# Editing an antibody against a putative Se/S carrier protein

The target is a putative Se/S carrier protein-like domain-containing protein from the Terrabacteria group: MRAKRPTLVITFPTTTAALSWERQCMERKVPGRLIPVPVTITADCGLAWAMPLAERGRLSEMDGPYSALFEMEL

The starting antibody Fv has a heavy chain (HC) and a light chain (LC), each numbered sequentially: VH: QVQLVQSGAEVKKPGSSVKVSCKASGGSIRNLAISWVRQAPGQGLEWMGWIIPRYVVVNYAQKFQGRVIITADESSNTAYMELNSLKSEDTAVYYCAKPISSYLGRILVIEPNALDIWGQGTMVTVSS VL: DIVLTQTPLSLPVSLGDQASISCRSSQSLLYNGVENLLHWYLQKPGQSPKLLIYKASNRHSGVPDRFSGSGSGTDFTLKISRVEAEDLGVYFCSQNKYLNRATFGAGTKLELK

Every structure and binding change described here is a computer's prediction, not an experimental observation.

## Mutant 1

If you try HC Y55L with LC L99F, what would you anticipate for binding? Essentially no predicted change. In the starting design, HC Tyr55 in CDR-H2 lies against target Arg56 and Glu71, hydrogen-bonding to the latter. LC Leu99 in CDR-L3 rests on target Tyr66 and Ser67 and pairs its backbone with Tyr66. The mutant cannot be placed reliably on the target, so the tie says little about either position. The starting antibody remains the working design.

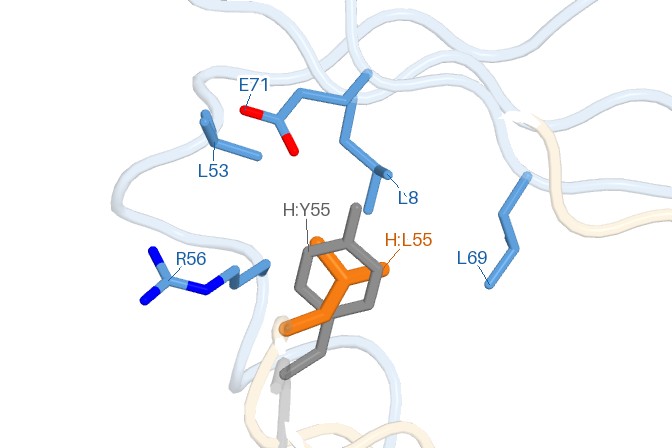
HC Y55L near target Leu8, Arg56 and Glu71, with the old side chain gray, the new one orange and target residues blue. The close-ups each come from a single predicted structure, whose polar contacts are dashed; the text follows the consensus of the predictions, so the two can differ.

## Mutant 2

After HC Y55R and LC Y98N, does the binder hold the target more or less avidly? Less avidly, the model suggests. Both edits remove an aromatic ring: HC Tyr55 from beside target Arg56 and Glu71, and LC Tyr98, in CDR-L3, from target Pro13. Lost packing, or a positive charge brought near target Arg56, could be responsible, but the mutant's position is too uncertain to tell. Neither edit stays.

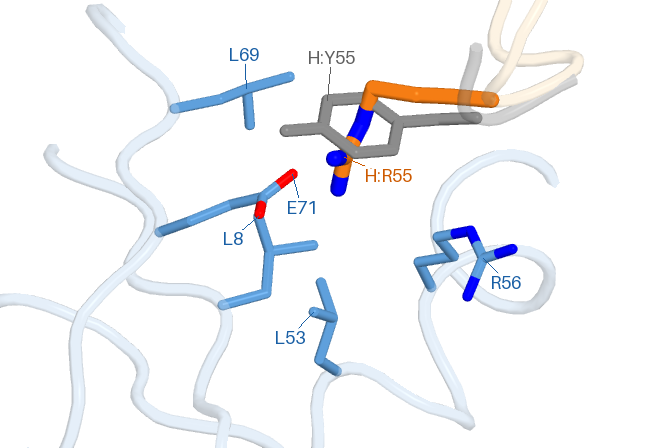
HC Y55R, overlaid on the earlier design's pose, near target Arg56 and Glu71.

## Mutant 3

What do HC P99L and HC I107M, both in CDR-H3, do to the interaction? They are predicted to tighten it, and both enter the working design. HC Ile107 only grazes target Glu71, whereas the longer, more flexible methionine settles against Glu71 and Met72. HC 99 has no lasting target contact either way, though removing proline could reshape the loop.

Elsewhere, HC Tyr55 reaches target Leu8, and HC Arg54 gains a backbone hydrogen bond with target Arg56, while HC Arg30 comes near that same positive charge. The gain belongs to the pair of edits.

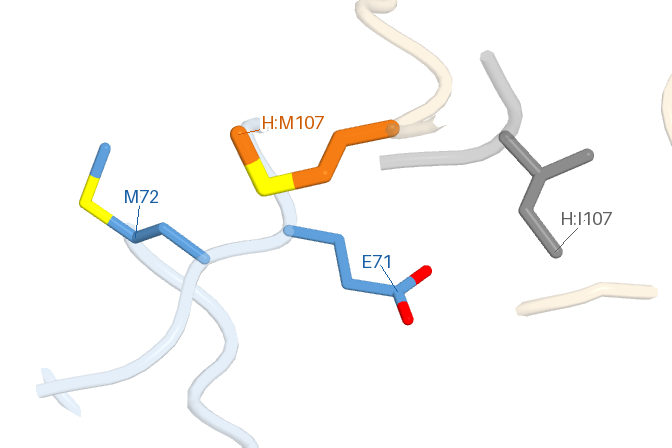
HC I107M beside target Glu71 and Met72.

## Mutant 4

HC N59I with LC Y31M: keep or toss? Toss; predicted binding worsens. HC Asn59 in CDR-H2 hydrogen-bonds to target Tyr66, which an isoleucine side chain cannot do. LC Tyr31 in CDR-L1 lightly brushes target Asp44, Ser67 and Ala68. With no dependable structure for the mutant, either loss could be the cause.

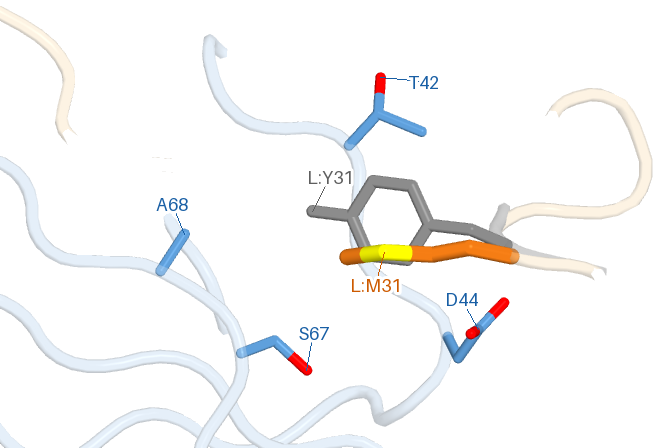
LC Y31M near target Asp44, Ser67 and Ala68.

## Mutant 5

Which way do HC P53S and HC V57D, both in CDR-H2, shift affinity? Neither way, by prediction, so the working design stands. HC 53 stays clear of the target. HC Asp57 keeps the valine's contact with target Leu59 and adds a hydrogen bond to target Tyr66. Meanwhile, HC Val56 leaves target Arg56, and HC Glu111 leaves target Phe70. The new bond may merely offset those losses and the cost of stripping water from a charged group.

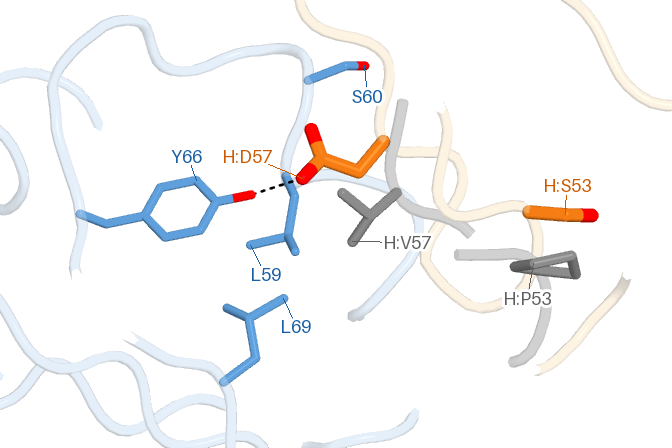
HC V57D and P53S, with target Leu59, Ser60 and Tyr66.

## Mutant 6

Suppose you make LC Y31W alone: what would you expect? A decline in predicted binding, and the edit is dropped. The tyrosine skims target Asp44, Ser67 and Ala68, and the tryptophan just as lightly skims Thr42, Asp44 and Ser67. The larger ring finds no firm seat on this small, polar patch. This single edit shows that the position matters, although such faint contacts do not explain why.

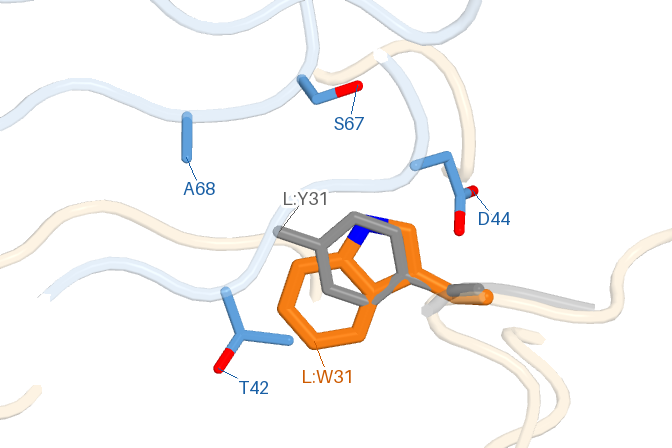
LC Y31W near target Thr42, Asp44, Ser67 and Ala68.

## Mutant 7

With HC V58L and LC Y31H, is binding more or less avid? Less avid, according to the model. LC His31 turns the tyrosine's glancing contact with target Asp44 into a hydrogen bond. In CDR-H2, however, HC Val58 has a backbone hydrogen bond with target Ser60, and the leucine only brushes that residue. Either the lost bond or the lost tyrosine may outweigh the new bond. Both edits are discarded.

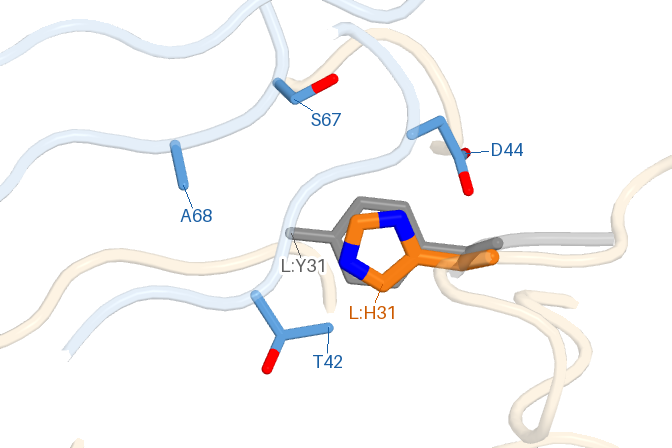
LC Y31H near target Asp44, Ser67 and Ala68.

## Mutant 8

What does LC N100P do to the interaction? It tightens it in the model and joins the working design. LC Asn100 in CDR-L3 hydrogen-bonds to the backbone of target Gly64 and Tyr66; proline gives up those bonds but still rests on Tyr66. HC Met107 gains contact with target Phe70, and LC Tyr31 with target Asp44.

There are further losses: HC Tyr55 leaves target Leu53 and its hydrogen bond to Glu71, and HC Asn59 loses its bond to target Tyr66. Why a gain, then? Proline restricts the backbone and may hold the loop in a shape that suits the target.

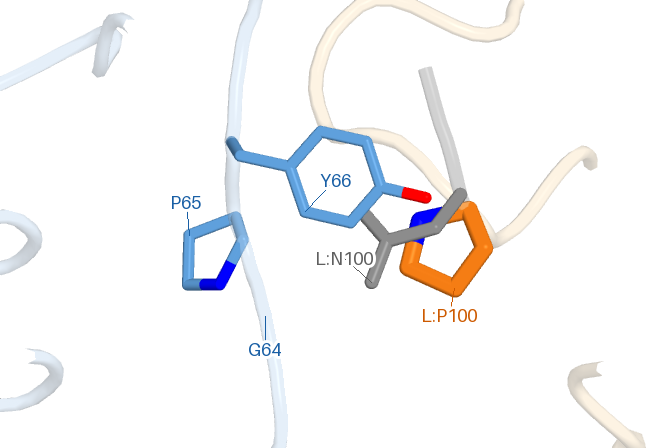
LC N100P beside target Gly64, Pro65 and Tyr66.

## Mutant 9

HC V57A with HC V58A: worth keeping? Yes; predicted binding improves, and both carry forward. The alanines preserve what the valines do, with HC 57 touching target Leu59 and HC 58 keeping the backbone hydrogen bond with target Ser60. HC Tyr55 now lies against target Arg56 and Leu59 and recovers its bond to Glu71. HC Val56 loses target Arg56 and Gly57, and HC Met107 loses target Phe70. Trimming the loop plausibly lets the tyrosine seat better.

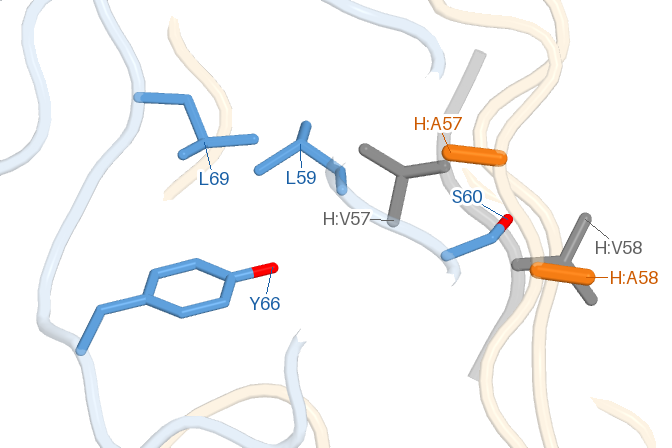
HC V57A and V58A near target Leu59, Ser60 and Tyr66.

## Mutant 10

In which direction do HC R54P and HC I110V move affinity? Sharply downward, by prediction, so neither is retained. HC Arg54 in CDR-H2 lies against target Glu71 and forms a salt bridge with it. Proline loses both, keeping only the backbone hydrogen bond with target Arg56. In CDR-H3, HC Val110 packs and pairs backbones with target Leu69 just as isoleucine does. The lost charge pair is the likelier cause, though the shorter valine may contribute.

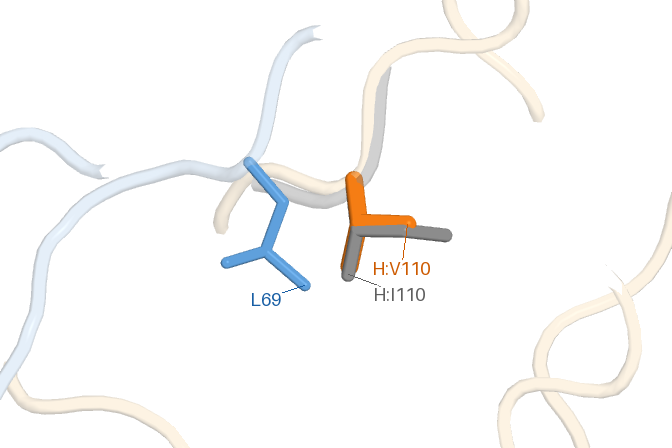
HC I110V beside target Leu69.

## Mutant 11

What would you anticipate from HC V109Y with LC L99F? A large predicted decline; both are dropped. HC 109 in CDR-H3 still touches target Phe70, and LC 99 keeps its packing and backbone pairing with target Tyr66. The surroundings shift, though. HC Leu104, Met107 and Glu111 lose target Phe70, Glu71 and Ala68, respectively, while HC Pro112 reaches target Ser67 and LC Gly33 gains a backbone hydrogen bond with target Asp44. The added bulk may push CDR-H3 out of place, but neither ring can be blamed alone.

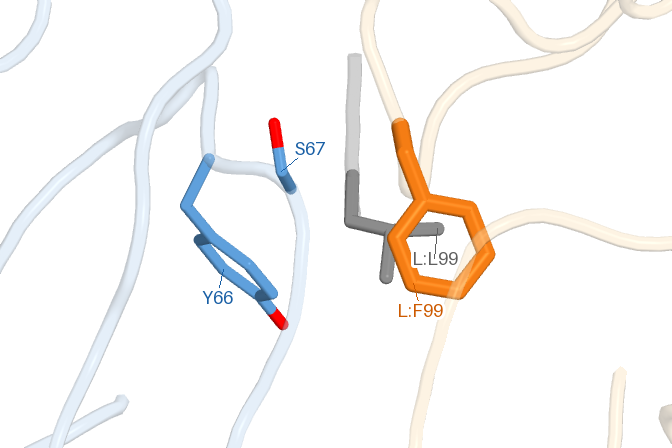
LC L99F beside target Tyr66 and Ser67.

## Mutant 12

After HC M107I and HC E111R, is the target held more or less avidly? Apparently neither; predicted binding is about level, and the working design is unchanged. In CDR-H3, the methionine's packing against target Glu71 and the glutamate's against target Ala68 both fade to light touches. HC Leu104 leaves target Phe70, while HC Tyr55 gains target Leu53. Since this mutant undoes I107M without a net cost, be wary of crediting methionine alone for mutant 3.

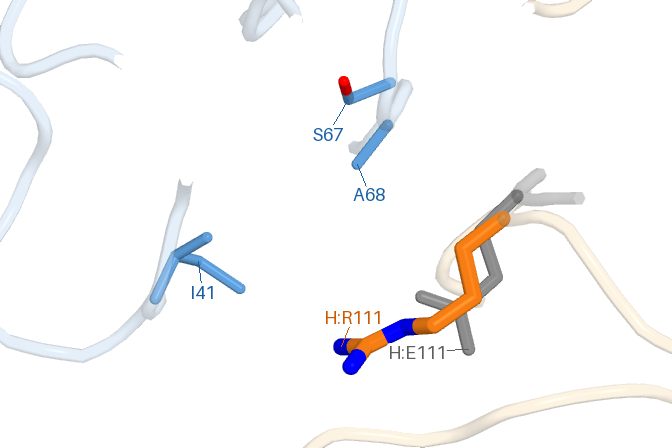
HC E111R near target Ile41, Ser67 and Ala68.

## Mutant 13

What do HC Y55I and LC Y31R do to the interaction? They are predicted to loosen it greatly, and neither stays. HC Tyr55 spans target Leu8, Arg56, Leu59, Leu69 and Glu71, with a hydrogen bond to Glu71; isoleucine retains only Arg56. LC Arg31 replaces the tyrosine's packing against target Ser67 with hydrogen bonds to it. HC Met107 gains target Met72, but HC Leu104 and Glu111 lose their holds on target Phe70 and Ala68.

Losing the broad HC ring looks costly. Still, the tie in mutant 1, uncertain as it is, and the accompanying LC edit both argue for caution.

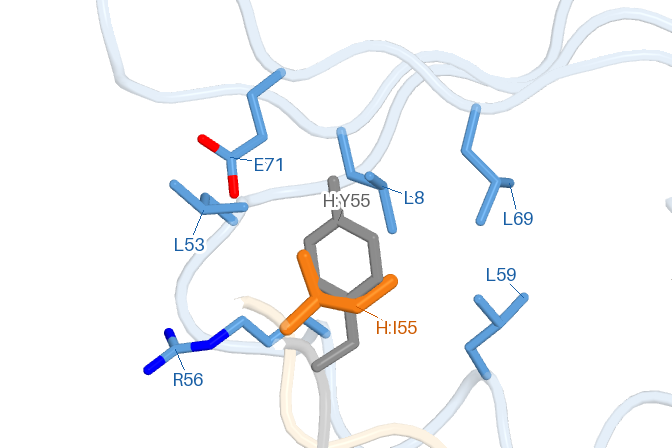
HC Y55I among target Leu8, Arg56, Leu59, Leu69 and Glu71.

## Mutant 14

HC A57G with LC Y31L: keep or toss? Toss; predicted binding is much worse. Without its methyl group, HC 57 leaves target Leu59 and only grazes Ser60, and HC Ala58 loses its backbone bond with that serine. LC Leu31 merely skims target Asp44 and Ser67, where tyrosine rests against Ser67. HC Leu104 also leaves target Phe70. Glycine may make CDR-H2 too flexible, though removing LC Tyr31 could equally be responsible.

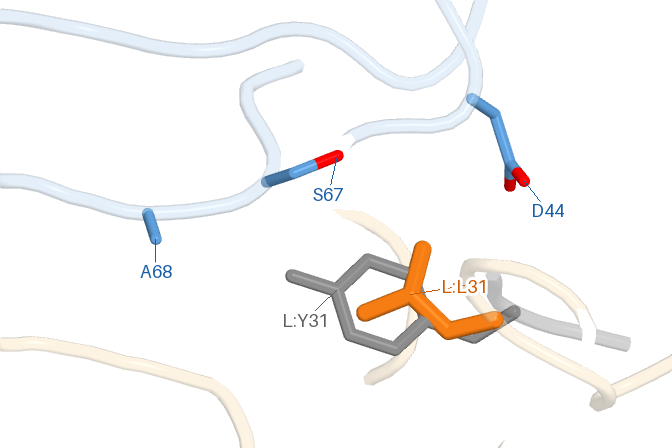
LC Y31L near target Asp44, Ser67 and Ala68.

## Mutant 15

Which way does affinity go with HC A33V and HC E111T? Upward, the model predicts, and both join the working design. HC 33 in CDR-H1 has no sustained target contact before or after. HC Thr111 touches target Ala68 as glutamate does, and a short, uncharged side chain may sit more easily there.

Elsewhere, HC Ala57 gains target Gly57, HC Met107 gains target Met72, and HC Asn59 bonds to the backbone of target Leu59. HC Tyr55, Ala58 and Leu104 give up their contact or bond with target Leu69, Ser60 and Phe70, respectively. This reshuffling singles out neither edit.

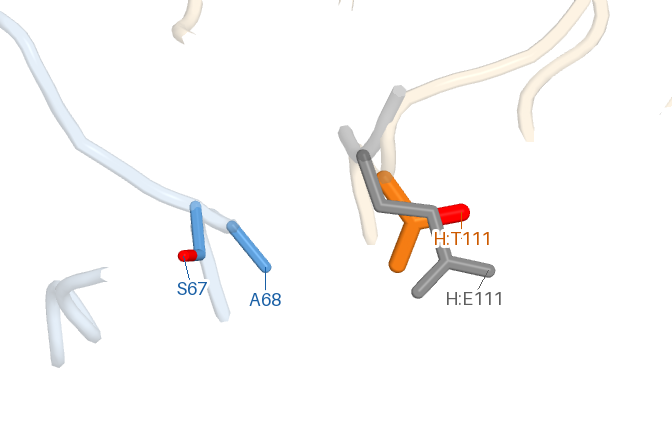
HC E111T beside target Ser67 and Ala68.

## Mutant 16

If you try HC N31D with LC H60F, what happens to binding? Essentially nothing, by prediction, so neither is adopted. HC 31 in CDR-H1 and LC 60 in CDR-L2 have no persistent target contact with either side chain, which may be why the added charge and hydrophobic ring matter little. HC Met107 slips off target Met72 at no evident cost.

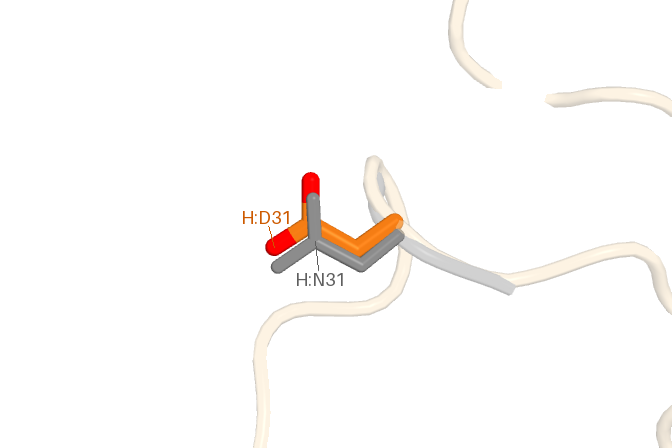
HC N31D, with no target residue close enough to draw.

## Mutant 17

With HC P53S and HC S101T, is binding more or less avid? More avid, the model suggests, and both are kept. Neither position, in CDR-H2 and CDR-H3 respectively, holds a target contact before or after, and HC Pro112 loses target Ser67. The contacts do not explain the gain. An effect on loop shape is possible, but P53S also appears in the neutral mutant 5, so it cannot be assumed to help alone.

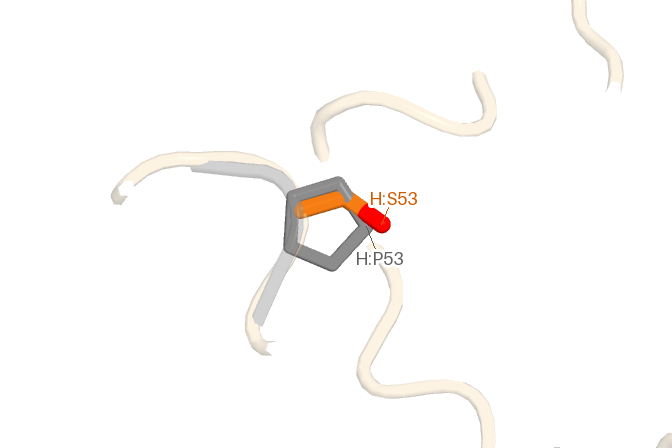
HC P53S, with no target residue near enough to show.

## Mutant 18

What does LC P100F do to the interaction? It loosens it greatly in the prediction and is rejected. LC Pro100 only brushes target Gly64 and Tyr66, while phenylalanine presses against Tyr66, Ser67 and Ala68. HC Tyr55, HC Thr111 and LC Leu99 also gain packing. But HC Ala57 leaves target Gly57, and HC Asn59 loses its bonds to the backbone of target Leu59 and Met62. The ring may shift the whole binder while sacrificing proline's rigidity: more contact need not mean a better fit.

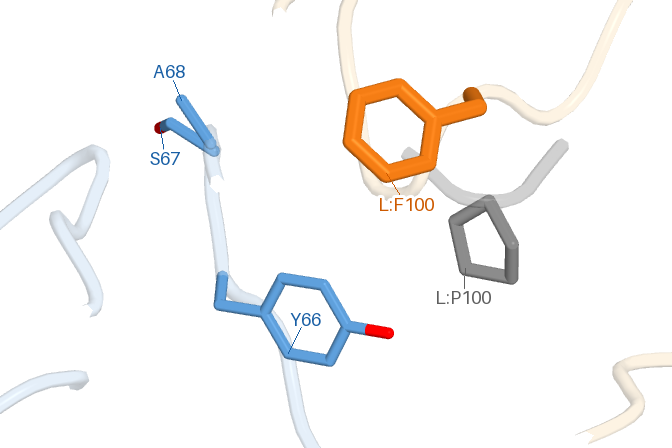
LC P100F near target Tyr66, Ser67 and Ala68, with the old binder overlaid on the new pose.

## The overall best design

Mutant 17 is the best, with far better predicted binding than the start and a confidently modelled interface. It carries HC A33V, P53S, V57A, V58A, P99L, S101T, I107M and E111T, plus LC N100P.

Its sequence is: VH: QVQLVQSGAEVKKPGSSVKVSCKASGGSIRNLVISWVRQAPGQGLEWMGWIISRYVAANYAQKFQGRVIITADESSNTAYMELNSLKSEDTAVYYCAKLITSYLGRMLVITPNALDIWGQGTMVTVSS VL: DIVLTQTPLSLPVSLGDQASISCRSSQSLLYNGVENLLHWYLQKPGQSPKLLIYKASNRHSGVPDRFSGSGSGTDFTLKISRVEAEDLGVYFCSQNKYLPRATFGAGTKLELK

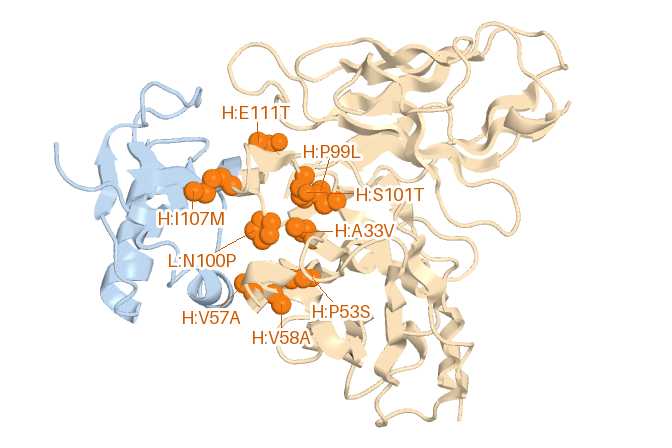
The whole final complex, with the target pale blue, the binder pale orange and side chains that differ from the start as orange spheres.

## What does this target want from a binder?

The predictions favor backbone pairing along the target strand from Tyr66 to Glu73. LC Leu99 pairs with target Tyr66, HC Ile110 with target Leu69, and HC Leu108 with target Glu71. Medium-sized hydrophobic side chains suit this stretch, including HC Val109 on target Phe70 and HC Met107 along target Glu71 to Glu73.

In CDR-H2, they favor tyrosine at HC 55, covering target Leu8, Arg56 and Leu59 and bonding to Glu71, with arginine retained at HC 54. Small alanines suit HC 57 and 58, while asparagine at HC 59 bonds to the target backbone.

On the light chain, LC Asn32 bonds to the backbone of target Thr42 and Asp44, and LC Tyr98 covers target Pro13 and Pro65. The clearest preferences, from single edits, are proline at LC 100 and tyrosine over tryptophan at LC 31; every mutant that replaces that tyrosine fares worse.

The predictions argue against phenylalanine at LC 100 and, less certainly because the edits come in pairs, against proline at HC 54, glycine at HC 57 and added rings at HC 109 and LC 99. Overall, they favor a well-seated set of loops over extra bulk or any one new hydrogen bond.